Interviewer: Let me put both chains on the table first, numbering each sequentially along the chain shown. The target is an anti-sigma factor antagonist from Verrucomicrobiota, possibly one domain of it.
Target: MKIEHDGTNLRVSEIGELNAVNASQFRDEVRAAMPRTPTSIEIDLTDTKFVDSSGLGALFALYKAANHSRDGVTLRLLNPRPPIQQLFELTQLHQLYEIARR
The binder is a nanobody, and this is the starting design.
Starting design: QVQLQESGGGLVQAGGSLRLSCAASGIIFNIIVMAWYRQTPGKQRERIAIIIGPEFTLYVDSVKGRFTISRDDAKNTMYLQMNSLIPEDTAVYYCNLLQTEGGDPEEFWGRGTQVTVSS
Where do the two meet?

Designer: On a mostly apolar patch of the target. One helix offers Ser53, Leu56, Gly57, Phe60 and Lys64, another offers Gln86, Leu87, Leu90 and Thr91, and a loop with Phe50, Val51 and Asp52 lies alongside. In the binder, CDR2 places Ile52, Phe56 and Leu58 against Phe60, while CDR3 places Leu98 and Pro105 on Leu90. Framework Arg47 hydrogen-bonds through its side chain to the backbone of the target's Thr91. All of this, structures and binding outcomes alike, is computed from models of the complex, not measured.

Interviewer: The first step edits CDR2 with Ile52Leu plus Phe56Arg. What do the old residues touch?

Designer: Ile52 packs against the target's Ser53, Leu56 and Phe60; Phe56 covers Phe60, Ala61 and Lys64. The pair is predicted to weaken binding sharply, so the working design stays as it is. The model finds no trustworthy placement for either new side chain. A likely problem is charge: arginine replaces an aromatic ring close to the target's Lys64, also positive.

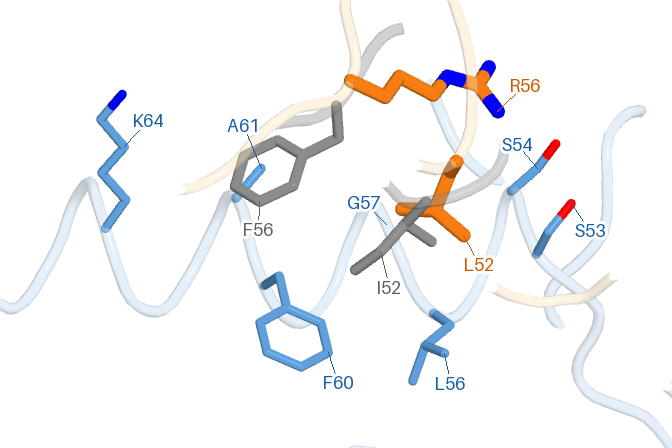
Ile52Leu plus Phe56Arg in CDR2 (old side chains gray, new ones orange), laid onto the earlier pose near the target's Leu56, Phe60 and Lys64 (blue). The close-ups each come from a single predicted structure, whose polar contacts are dashed; the text goes by what most predictions agree on, which may be fewer bonds.

Interviewer: Next, Ile52Leu returns, this time with Leu58Val.

Designer: Ile52 has the contacts just described, and Leu58 rests on the target's Phe60. This step is predicted to weaken binding, and the working design is kept. Again the new contacts can't be read with confidence. Valine is smaller than leucine, so it may cover less of Phe60, but the two edits aren't separated.

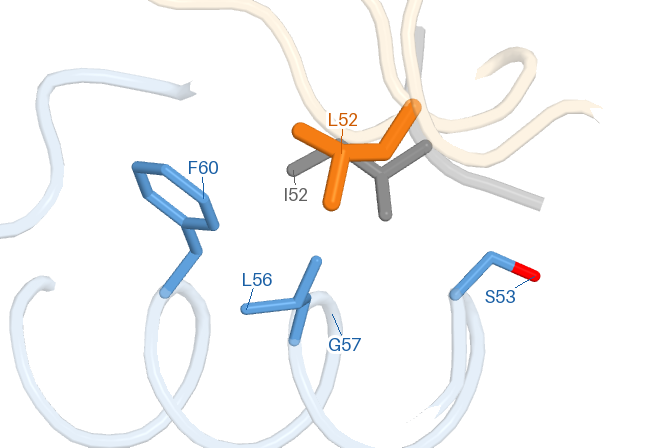
Ile52Leu in CDR2, with the target's Ser53, Leu56, Gly57 and Phe60.

Interviewer: Now Ile31Gly in CDR1 plus Asp104Val in CDR3.

Designer: Ile31 has no steady contact, and Asp104 only grazes the target's Pro83. Together the edits are predicted to strengthen binding, and they become part of the working design. Gly31 brushes Ser53 and Val104 brushes Gln86. Nearby, Val33 gains Ser53 and Pro105 gains Leu87, while Ile32 gives up Ser53 and Glu107 gives up Leu90. Removing a negative charge beside an apolar surface may help, though neither edit is tested alone.

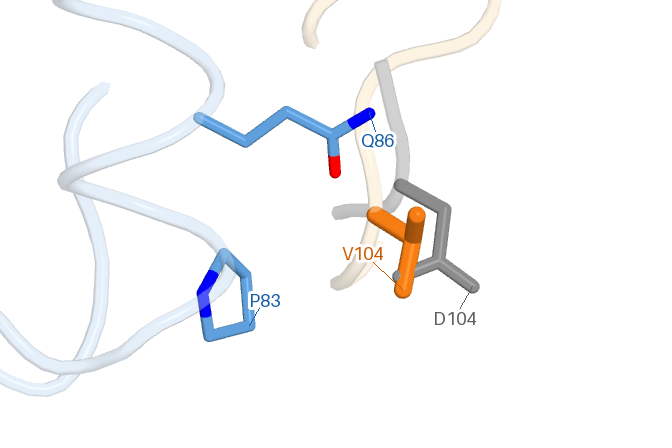
Asp104Val in CDR3, with the target's Pro83 and Gln86.

Interviewer: Position 52 again: Ile52Phe, plus Gly102Glu in CDR3.

Designer: Ile52 still sits on the target's Ser53, Leu56 and Phe60, and Gly102 lightly meets Phe50. The step is predicted to weaken binding, leaving the working design unchanged. Phe52 keeps Leu56 and Phe60 and adds Gly57, but loses Ser53; Glu102 meets Phe50 as lightly as glycine does. Perhaps the larger ring fits less well, but the contacts alone don't settle it.

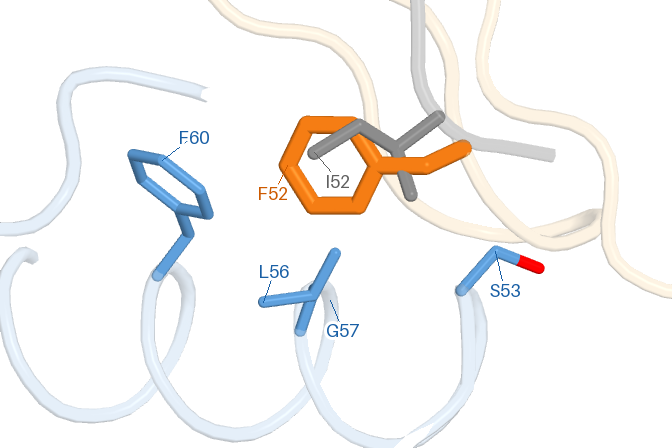
Ile52Phe in CDR2, with the target's Ser53, Leu56, Gly57 and Phe60.

Interviewer: What about a polar residue there, Ile52Asn plus Leu98Ile?

Designer: Ile52 has its usual three partners, and Leu98 packs on the target's Leu87 and Leu90. This pair, too, is predicted to weaken binding, and it is not carried forward. The Asn52 side chain hydrogen-bonds to the backbone of Ser53, and the binder's Gly31 and Ile32 add backbone hydrogen bonds to Ser53. Ile98 shifts to Leu90 and Thr91. The likely cost is the apolar packing on Leu56 and Phe60, which asparagine gives up.

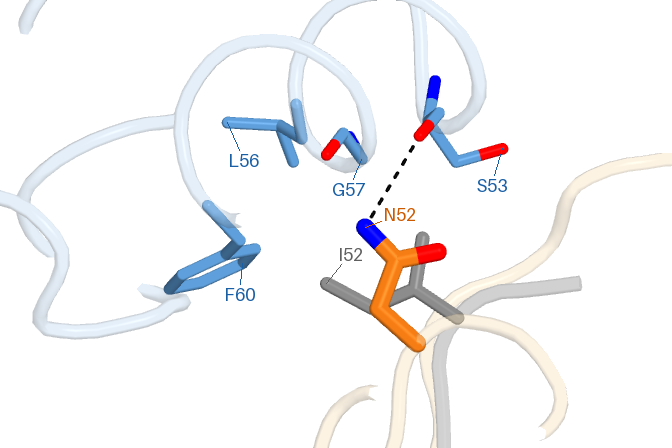
Ile52Asn in CDR2, with the target's Ser53, Leu56, Gly57 and Phe60.

Interviewer: Then Ile50Val plus Phe56Thr, both in CDR2.

Designer: Ile50 packs on the target's Thr91, and Phe56 on Phe60 and Lys64. The edits are predicted to weaken binding, so the working design stands. Val50 has no steady contact, and Thr56 reaches only Gly57. Both new side chains are smaller, and lost packing is the plausible reason.

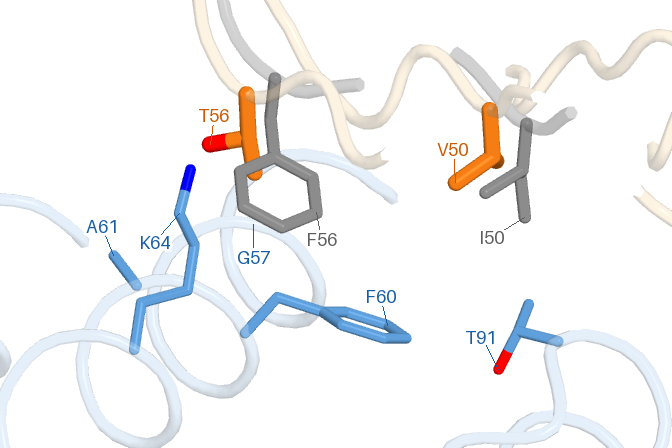
Ile50Val plus Phe56Thr in CDR2, with the target's Gly57, Phe60, Ala61, Lys64 and Thr91.

Interviewer: Leu58Ala plus Leu98Met comes next.

Designer: Leu58 lies on the target's Phe60, and Leu98 on Leu87 and Leu90. Here binding is predicted to weaken sharply, and the working design is retained. Neither new residue has a placement worth trusting. Alanine leaves little side chain to cover Phe60, which may be part of the cause; methionine's share is unknown.

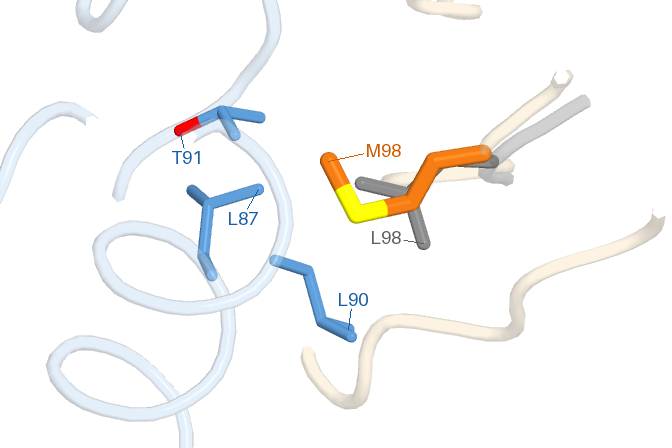
Leu98Met in CDR3, with the target's Leu87, Leu90 and Thr91.

Interviewer: A single edit now, Gly103Glu in CDR3.

Designer: Gly103 just grazes the target's Pro83. The edit is predicted to strengthen binding and joins the working design. With no partner, it earns the credit itself, yet Glu103 also just grazes Pro83. The contacts don't explain the gain.

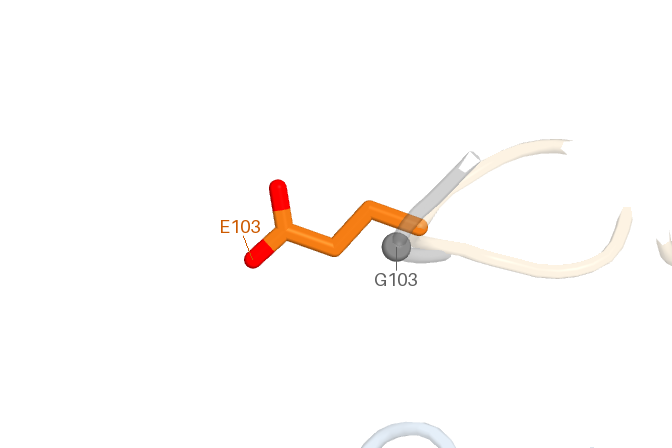
Gly103Glu in CDR3, with no target residue close enough to be drawn.

Interviewer: Phe56Val plus Leu98Ile?

Designer: Phe56 spans the target's Phe60, Ala61 and Lys64; Leu98 holds Leu87 and Leu90. The pair is predicted to strengthen binding, and the working design takes both. Val56 moves to Gly57, Ile98 packs on Leu90 and Thr91, and the binder's Ile50 gains Phe60. Both replacements stay apolar, which suits this surface, but the gain can't be divided between them.

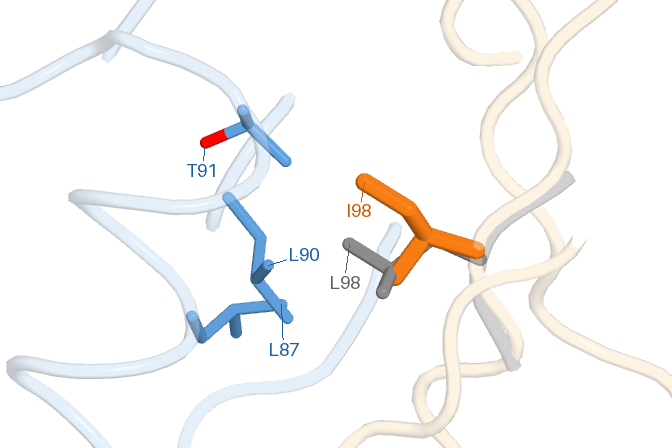
Leu98Ile in CDR3, with the target's Leu87, Leu90 and Thr91.

Interviewer: Further along CDR3, Thr100Ser plus Glu101Ser.

Designer: Thr100 packs on the target's Asp52, Ser53 and Leu87, and its side chain hydrogen-bonds to the backbone of Ser53. Glu101 has no steady contact. The step is predicted to weaken binding and is dropped. Ser100 merely skims Val51 and Leu87, Ser101 skims Phe50, and Ile50 loses Phe60. Serine lacks threonine's methyl group, so weaker packing is a reasonable suspicion.

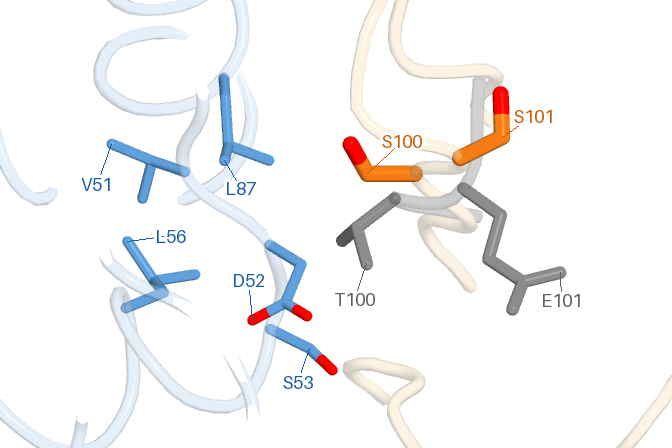
Thr100Ser plus Glu101Ser in CDR3, with the target's Val51, Asp52, Ser53, Leu56 and Leu87.

Interviewer: And Thr100Ser by itself?

Designer: The old threonine has the same contacts as before. Alone, the edit is predicted to weaken binding, so threonine stays in the working design. Ser100 keeps no steady contact with the target. This isolates the position: losing one methyl group appears to matter here.

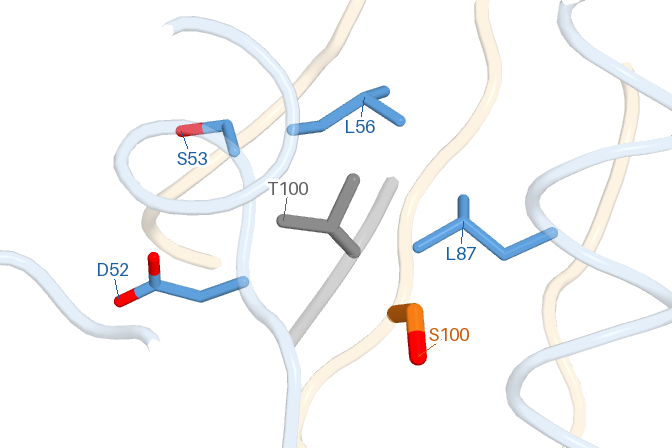
Thr100Ser in CDR3, with the target's Asp52, Ser53, Leu56 and Leu87.

Interviewer: Two prolines are involved next: Gly102Pro plus Pro105Ala.

Designer: Gly102 brushes the target's Phe50, while Pro105 packs on Gln86, Leu87 and Leu90. Binding is predicted to weaken sharply, and the working design doesn't change. Pro102 has no steady contact, Ala105 keeps only Leu87, and Thr100 loses its hydrogen bond to Ser53. Alanine's smaller surface is a likely factor, but the edits are confounded.

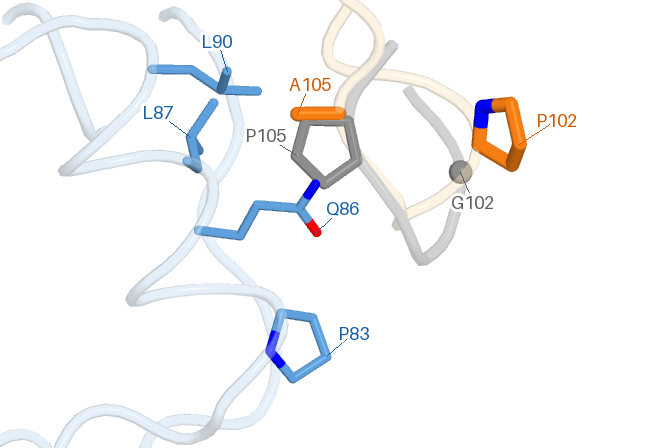
Gly102Pro plus Pro105Ala in CDR3, with the target's Pro83, Gln86, Leu87 and Leu90.

Interviewer: Gly102Pro also appears with Thr100Ser.

Designer: Thr100 has its packing and its hydrogen bond to Ser53; Gly102 has its faint touch on Phe50. This combination is predicted to weaken binding, and it goes no further. Ser100 keeps the hydrogen bond and Leu87 but loses its packing on Asp52 and Ser53. Pro102 has no steady contact, and Ile50 loses Phe60. Since Thr100Ser is unfavorable alone, reduced packing may again be the reason, and proline's part stays unclear.

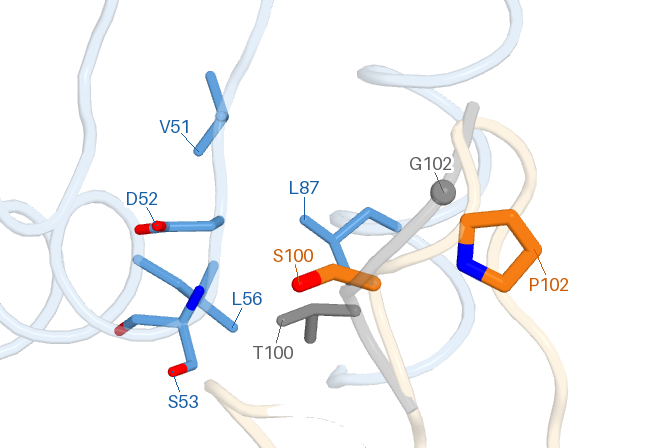
Thr100Ser plus Gly102Pro in CDR3, with the target's Val51, Asp52, Ser53, Leu56 and Leu87.

Interviewer: Gly53Thr in CDR2, plus Glu101Ser?

Designer: Neither old residue has a steady contact. The two are predicted to strengthen binding, and both enter the working design. The binder's Thr53 lightly meets the target's Ser53, Ser54 and Gly57, and Ser101 meets Phe50. Meanwhile, Ile50 loses Phe60 and Ile52 loses Ser53. Such faint gains don't really explain the result, nor show which edit matters.

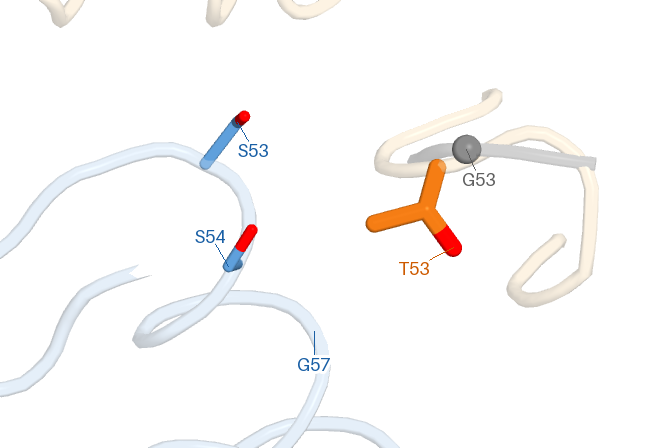
Gly53Thr in CDR2, with the target's Ser53, Ser54 and Gly57.

Interviewer: Pro105Ala comes back with Asn30Ser in CDR1.

Designer: Pro105 covers the target's Gln86, Leu87 and Leu90; Asn30 touches nothing steadily. The step is predicted to weaken binding sharply, and the working design holds. Ser30 is also without contact, and Ala105 keeps only Leu87. Leu58 gains Tyr63, but Val33 and Thr100 both lose Ser53. The shrunken contact at 105 is the likelier cause.

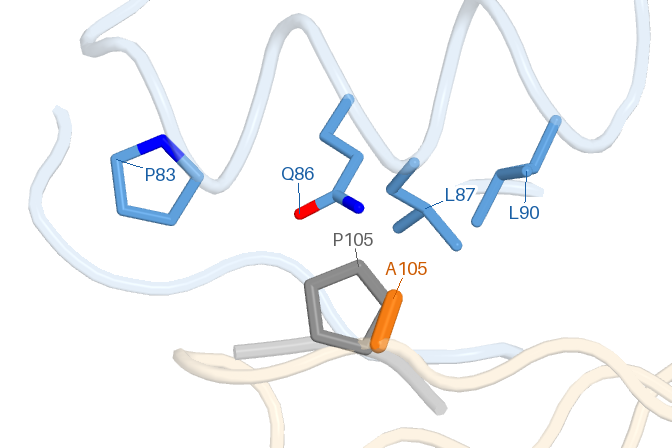
Pro105Ala in CDR3, with the target's Pro83, Gln86, Leu87 and Leu90.

Interviewer: And Pro105Ala with Pro54Glu in CDR2?

Designer: Pro105 has those same three partners, and Pro54 has none. Once more binding is predicted to weaken sharply, so neither edit is kept. Ala105 retains only Leu87, Glu54 makes no steady contact, and Val33 and Thr100 again lose Ser53. A new backbone hydrogen bond between Gly102 and the target's Val51 doesn't compensate. Lost apolar cover at 105 fits all three steps that contain this edit.

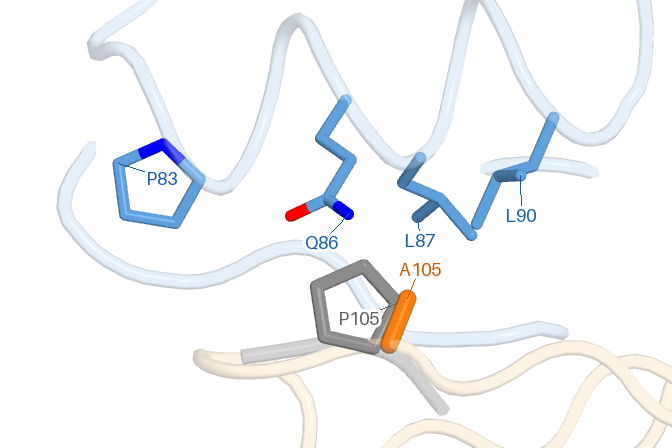
Pro105Ala in CDR3, with the target's Pro83, Gln86, Leu87 and Leu90.

Interviewer: Which design is the overall best?

Designer: The one carrying Ile31Gly, Gly53Thr, Phe56Val, Leu98Ile, Glu101Ser, Gly103Glu and Asp104Val. It is predicted to bind far more strongly than the start.
Final design: QVQLQESGGGLVQAGGSLRLSCAASGIIFNGIVMAWYRQTPGKQRERIAIIITPEVTLYVDSVKGRFTISRDDAKNTMYLQMNSLIPEDTAVYYCNLIQTSGEVPEEFWGRGTQVTVSS

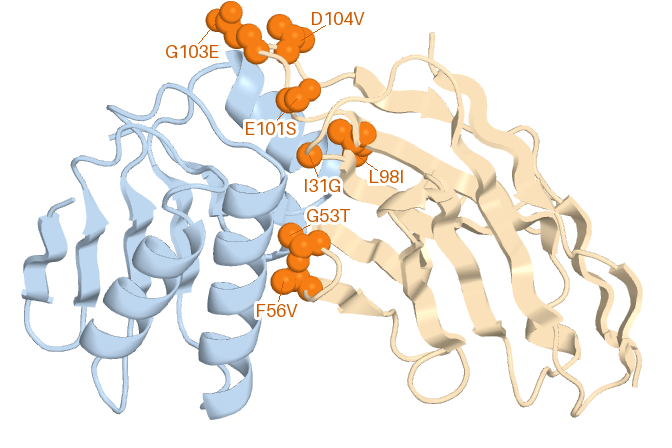
The whole final complex, target pale blue and binder pale orange, with the side chains that differ from the start as orange spheres.

Interviewer: So what does this target want from a binder?

Designer: The predictions favor apolar side chains of the right size over the target's Leu56, Phe60, Leu87 and Leu90. Keep Pro105: every step that trims it to alanine is predicted to weaken binding sharply, though always with a partner edit. Keep Thr100, whose methyl group and hydroxyl both seem useful; serine is unfavorable even alone.

At 52, isoleucine outlasts leucine, phenylalanine and asparagine, each tried alongside another edit. Leu58 looks worth keeping on Phe60, with the same caution. At 56, valine belongs to a favorable pair, while arginine near Lys64 is best avoided. At 98, isoleucine succeeds beside Val56 but not beside Asn52, so its own value is open.

Glu103 helps by itself for reasons the contacts don't show. Arg47 is never varied, but its hydrogen bond to Thr91 is present at the start and the end, so it is sensible to leave it alone. Above all, avoid trading apolar cover for a lone hydrogen bond, and avoid shrinking the side chains that hold the center.